# Nanobody interface with NADH-quinone oxidoreductase subunit E

The target is NADH-quinone oxidoreductase subunit E from Phyllobacteriaceae.

Target sequence: MSDVAAPVVETKPTTDRAQKPAAEPTTIAPEDFRKPSAIAKPAEADDLKLISGVGPRIEGVLHSLGIYTFAQIAEWQAPEIAWVDDYLNFRGRVARDNWIAQAGALADGGLEEYQRRFGKSPR

Starting nanobody, numbered sequentially: QVQLVESGGGLVQAGGSLRLSCAASGISVSNAIMAWYRQDPGKQRALVARIFFKGDTEYDDSVKGRFTISRDNAKNTVHLQMNSLKPEDTAVYYCNAMDLRGEAEYWGQGTQVTVSS

All structures and effects described here are computed predictions, and none has been confirmed by experiment.

## CDR2 and CDR3 around target Y87 to R93

Round 1 tests F53A/D56E/L100I. In the binder's CDR2, F53 rests on target L88 and N89, while D56 packs against and hydrogen-bonds to target Y87. In CDR3, L100 contacts target L88 and F90, and its backbone bonds to R93. The substitutions make for a much worse predicted binder, and the starting design remains the current lead. The variant has no reliable placement. Losing a ring, lengthening an acid or moving a side-chain branch could each disturb the fit.

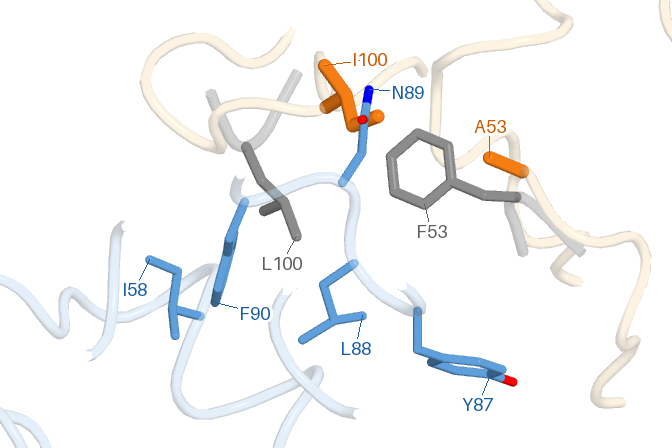
Binder L100I and F53A, overlaid on the earlier pose near target I58 and Y87 to F90, with old side chains gray, new ones orange and target residues blue. Throughout, dashed lines are the polar contacts of just the one model drawn; the description keeps to bonds found in a majority of the models.

Round 2 tests N31Y/D56L/R101D. Binder N31, in CDR1, has no steady partner, D56 holds target Y87, and R101 lies against target N89 and the like-charged R91. This combination is predicted to disfavor binding and is dropped. Again the position of the nanobody is uncertain. Leucine cannot form the hydrogen bond of D56, but the three effects cannot be separated here.

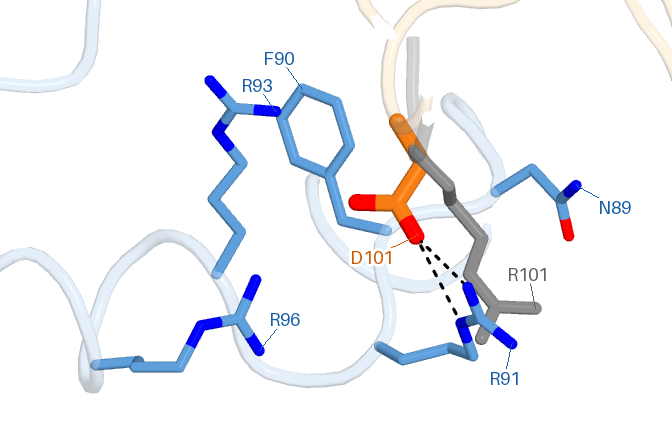
Binder R101D near target N89, F90, R91, R93 and R96.

Round 3 takes R101D alone, replacing the binder arginine beside target N89 and R91. Owing to this substitution, the modelled complex strengthens, and the variant becomes the current lead. D101 forms a salt bridge with target R93, although binder R50 loses its hydrogen bond to S64 and binder K54 its packing on Y87. Trading repulsion for attraction on an arginine-rich surface probably outweighs those losses. It also suggests that the setback in round 2 involved N31Y or D56L.

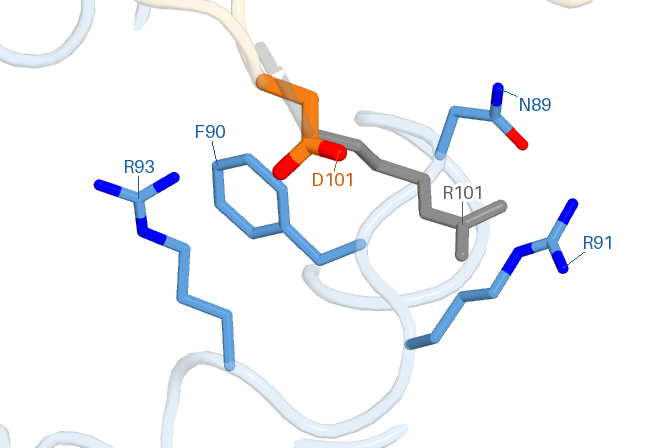
Binder R101D near target N89, F90, R91 and R93.

Round 4 tests F52G/F53R/D101E. Binder F52 packs on target Y87, F53 on L88 and N89, and D101 pairs with R93. The predicted binding outlook is negative, so the current lead stands. G52 scarcely reaches Y87, while R53 stays on N89 and bonds to the backbone of target D86. E101 keeps the salt bridge and adds target F90, and binder K54 gains packing on W83 and Y87. These gains may not repay the removal of two aromatic rings.

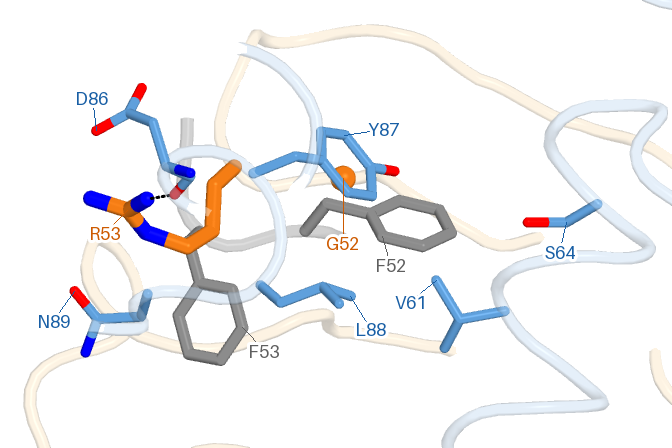
Binder F53R and F52G near target V61, S64 and D86 to N89.

Round 5 tests L100Q/E103D/A104G, all in CDR3. Binder L100 now touches target R57, I58, V61, L88 and F90. E103 has a backbone hydrogen bond to R57 and a salt bridge to R93, and A104 grazes R57. Together the substitutions make for a better predicted binder, which becomes the current lead.

The pose shifts: Q100 lies on target R91, D103 pairs with R93, and G104 has no steady contact. Binder N31 gains a backbone hydrogen bond to target N89, I33 reaches L88 and R50 reaches V61, while F53 leaves L88 and D101 leaves R93. The benefit may come from reseating the nanobody, and no single substitution can be credited.

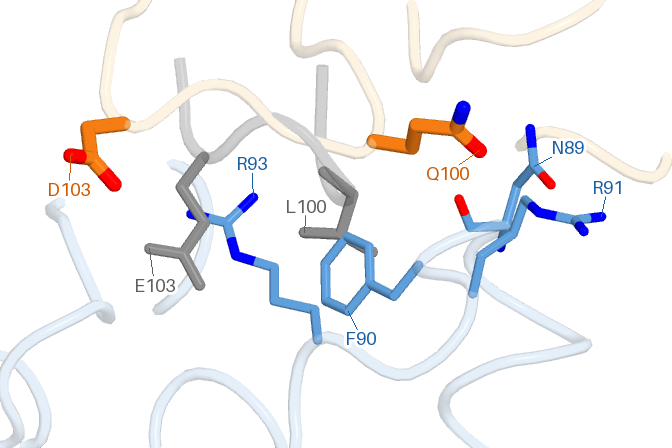
Binder L100Q and E103D, with the old binder overlaid on the new pose, near target N89, F90, R91 and R93.

Round 6 isolates D56L, at the binder aspartate that packs on and hydrogen-bonds to target Y87. This CDR2 substitution is predicted to disfavor binding strongly and is not kept. No dependable pose emerges. Leucine is similar in size but has no polar group, so the hydrogen bond probably helps position the loop.

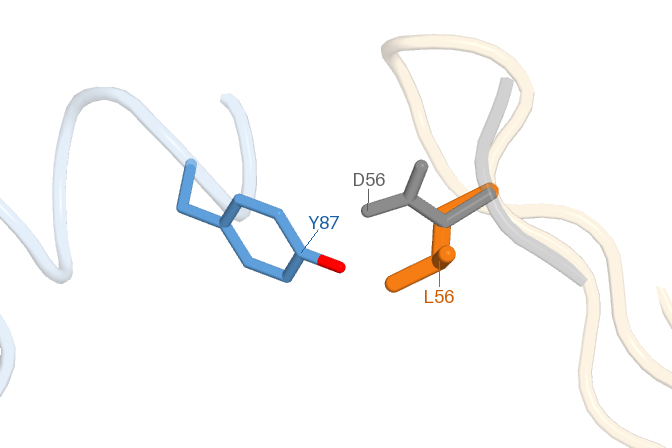
Binder D56L, overlaid on the earlier pose beside target Y87.

Round 7 tests D101Q. In the current lead, binder D101 forms a salt bridge with target R96. With the substitution, the modelled complex weakens, so aspartate stays. Q101 bonds to the backbone of target N89, packs on R91 and uses its own backbone to bond to R96. Binder Q100 also gains a bond to the L88 backbone. Neutral contacts apparently cannot replace a negative charge here, in line with round 3.

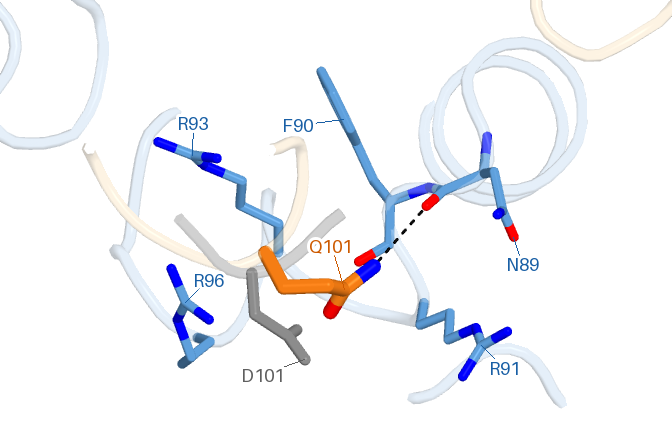
Binder D101Q near target N89, F90, R91, R93 and R96.

## The surface around target R57, I58 and V61

Round 8 tests N31S/M98L. Binder N31 makes a backbone hydrogen bond to target N89, and M98, in CDR3, packs on target R57, I58 and F90. The predicted outlook for binding is strongly positive, and this variant becomes the current lead. S31 keeps the backbone bond, while L98 keeps R57 and I58 but gives up F90. These contacts do not explain so large a gain. The less flexible leucine may seat CDR3 better, though serine could equally contribute.

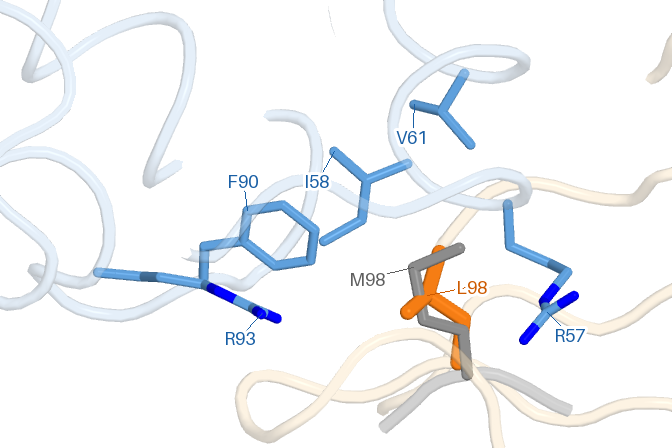
Binder M98L near target R57, I58, V61, F90 and R93.

Round 9 tests F53K/D103L/G104Y. Binder F53 rests on target N89, and G104 only brushes R57. In the current lead, D103 nestles against target G55, R57 and I58, hydrogen-bonds to their backbone and forms a salt bridge with R57. The substitutions make for a far poorer predicted binder and are discarded. The variant cannot be placed with confidence. Losing the polar network of D103 is a plausible cause, though the added charge at 53 and bulk at 104 may matter too.

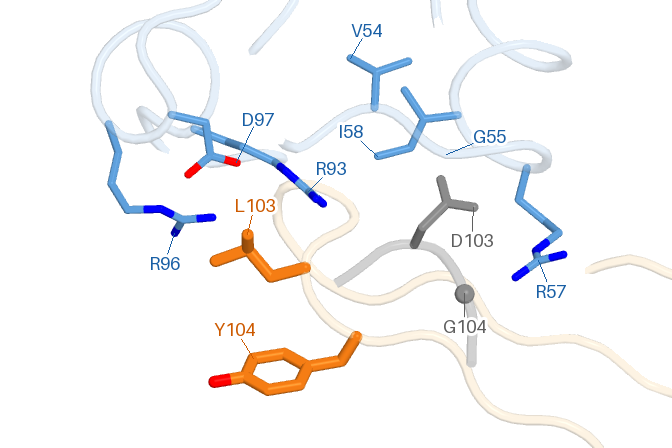
Binder D103L and G104Y, overlaid on the earlier pose near target V54, G55, R57, I58, R93, R96 and D97.

Round 10 tests F53T/D56F/G102W. Binder F53 contacts target N89, D56 holds Y87, and the backbone of G102 bonds to R93. The set is expected to work heavily against binding, leaving the current lead in place.

In a shifted pose, T53 hydrogen-bonds to target N89 and F56 packs on L65, W83, Y87 and L88. W102 covers target R57, I58, V61 and F90 and bonds to the backbone of L88 and N89. Meanwhile binder I33 loses V61, K54 loses its packing on Y87, and L98 loses I58. The large rings seem to win their contacts by displacing a better arrangement.

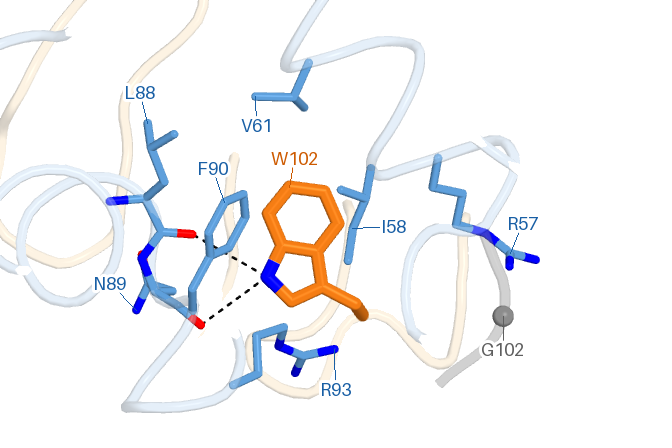
Binder G102W, with the old binder overlaid on the new pose, near target R57, I58, V61, L88, N89, F90 and R93.

Round 11 tests Q100L/G104E. Binder Q100 packs on target F90 and bonds through its backbone to R93, while G104 sits at the edge of R57. Owing to this pair, the modelled complex weakens sharply, and neither is kept. L100 retains those partners and adds target R57, I58 and L88. E104 finds no steady partner, though binder E105 reaches R57. Binder S31, I33 and R50 lose their respective contacts with N89, L88 and V61, the very ones gained in round 5. Either substitution may be undoing that seating.

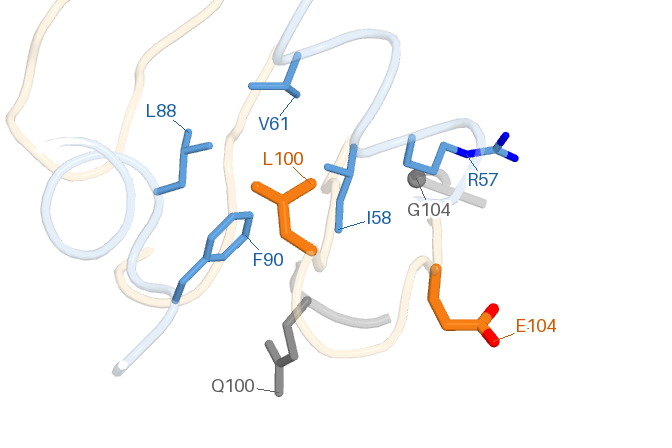
Binder Q100L and G104E, with the old binder overlaid on the new pose, near target R57, I58, V61, L88 and F90.

Round 12 tests F52L/D101T/G104P. Binder F52 spans target V61, Y87 and L88. D101 now only skims R93 and R96, as G104 does R57. The predicted binding outlook is strongly negative, and the current lead is unchanged. L52 keeps V61 and Y87, but both it and binder I33 lose L88. T101 takes up a backbone bond to R93 as G102 loses its own, and P104 has no steady contact while E105 meets R57. Thinner packing, a lost charge and a stiffer loop could all contribute.

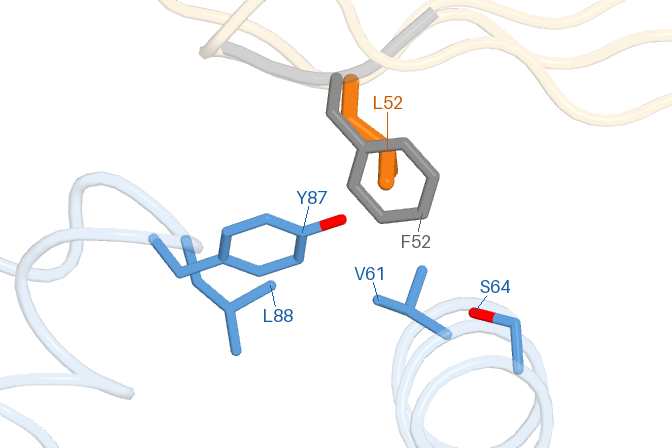
Binder F52L near target V61, S64, Y87 and L88.

## The target backbone at G55 to I58 and the patch at Y87

Round 13 isolates D103E, at the binder aspartate that bonds to the backbone of target G55, R57 and I58 and pairs with R57. This makes for a much worse predicted binder, so D103 stays. E103 loses that network and makes only glancing contact with target R93. Binder Q100 loses its backbone bond to R93, and E105 comes to rest on R57. Because the charge is unchanged, length is the likely cause. The site lies at the start of a target helix, where exposed backbone NH groups can suit a precisely placed carboxylate.

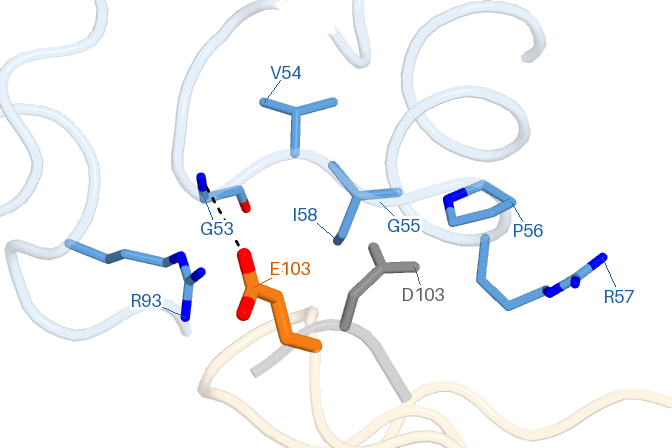
Binder D103E near target G53 to I58 and R93.

Round 14 tests F52Y/E58K/D103E. Binder F52 covers target V61, Y87 and L88, E58 grazes S64, and D103 occupies the site at G55 to I58. The combination is predicted to strongly disfavor binding and is set aside. Its pose is unresolved. D103E alone already brings a large loss, so little can be inferred about the other two.

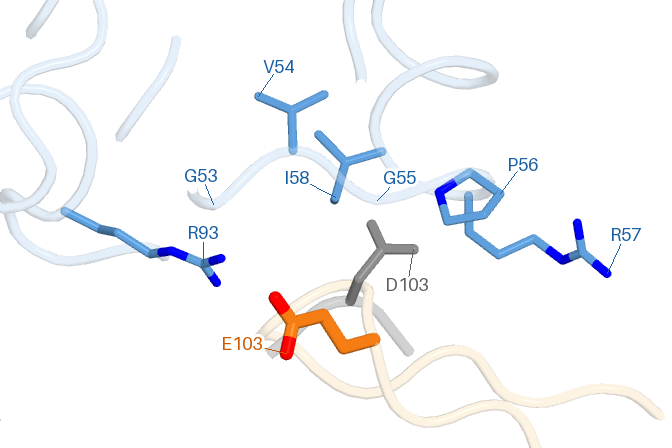
Binder D103E near target G53, V54, G55, P56, R57, I58 and R93.

Round 15 tests L98F/D99N. Binder L98 packs on target R57 and I58, and D99 lightly touches F90 and R93. With these substitutions the modelled complex weakens greatly, and the current lead holds. F98 keeps the same partners and N99 has no steady one, while binder I33 loses L88 and E105 reaches R57. The ring may be too bulky, or the lost charge may matter near the target's arginines.

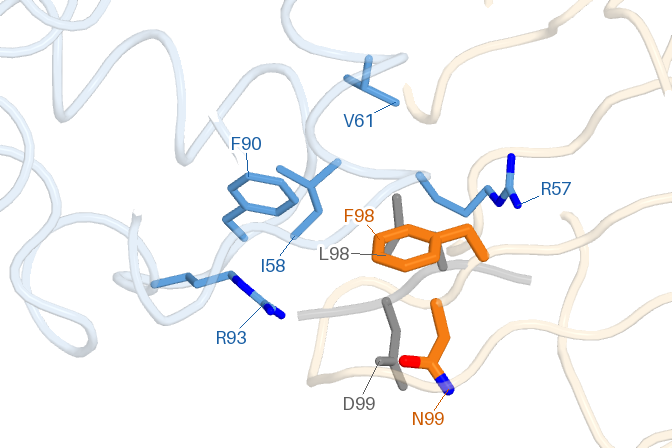
Binder L98F and D99N near target R57, I58, V61, F90 and R93.

Round 16 tests K54E/E58D in CDR2. Binder K54 packs on target D86 and Y87 and forms a salt bridge with D86, whereas E58 hardly meets S64. The computed outlook for binding is very unfavorable, and the pair is dropped. No trustworthy pose results. Placing an acid opposite D86 is the likelier cause, though it is not tested alone.

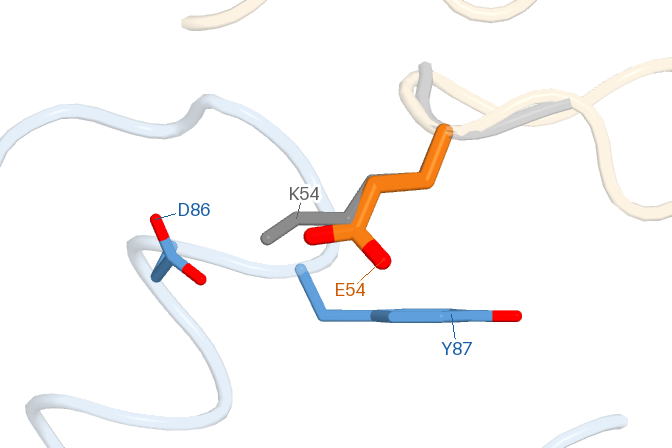
Binder K54E, overlaid on the earlier pose near target D86 and Y87.

Round 17 tests F52V/D103L/G104H. Binder F52 lies on target V61, Y87 and L88, D103 bonds to the backbone at G55, R57 and I58, and G104 brushes R57. These make for a far worse predicted binder and are not carried forward. V52 loses L88, L103 packs only on R93, and H104 has no steady partner. Binder R50 gains target G60, Q100 gains N89 and D101 pairs with R91, but I33 loses L88 and Q100 its bond to R93. As in round 13, vacating the aspartate's site probably accounts for much of the loss.

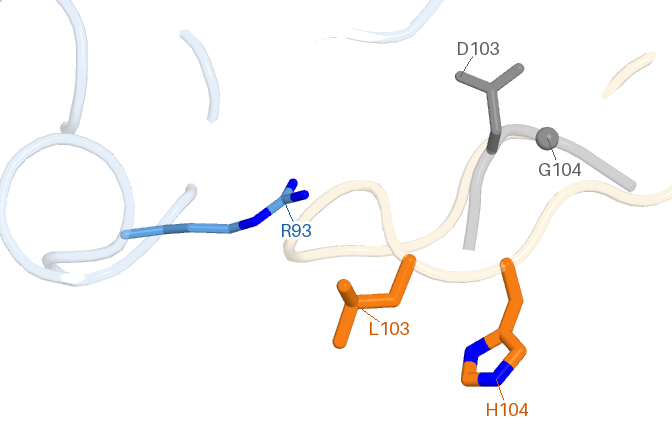
Binder D103L and G104H, with the old binder overlaid on the new pose, near target R93.

## The interface as a whole

The best design is the current lead from round 8, carrying N31S/M98L/L100Q/R101D/E103D/A104G. It is predicted to bind far better than the starting nanobody, with a confidently modelled interface.

Final sequence: QVQLVESGGGLVQAGGSLRLSCAASGISVSSAIMAWYRQDPGKQRALVARIFFKGDTEYDDSVKGRFTISRDNAKNTVHLQMNSLKPEDTAVYYCNALDQDGDGEYWGQGTQVTVSS

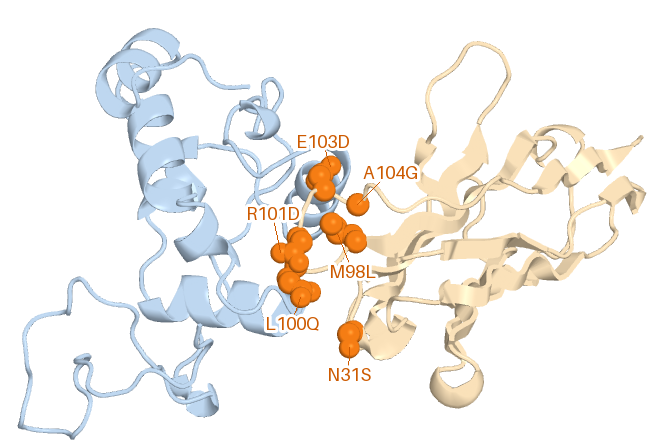
The final complex, with the target pale blue, the binder pale orange and the side chains that differ from the start as orange spheres.

The predictions favor aspartate at three binder positions, each supported by a single substitution. D103 fits the target backbone at G55, R57 and I58, where even glutamate fares poorly. D56 hydrogen-bonds to target Y87, and D101 is preferred to arginine or glutamine near target R93 and R96. The preference for acids is local, since binder K54 supplies a positive charge opposite target D86.

Between these polar sites, the predictions favor hydrophobic packing: binder I33 and F52 on target V61 and L88, F52 also on Y87, and L98 on R57 and I58. Binder F53 rests on target N89, and framework Y37 and W107 flank R57. Backbone bonds from binder S31 to N89, and from Q100 and G102 to R93, complete the fit. These preferences are less certain, because those positions change only in combinations or not at all.

The predictions argue against hydrophobic replacements for binder D56 or D103 and, more tentatively, against shrinking F52, reversing the charge of K54 or replacing glycine at 102 or 104. Added contacts are a poor guide on this target when they displace the ones that seat the nanobody.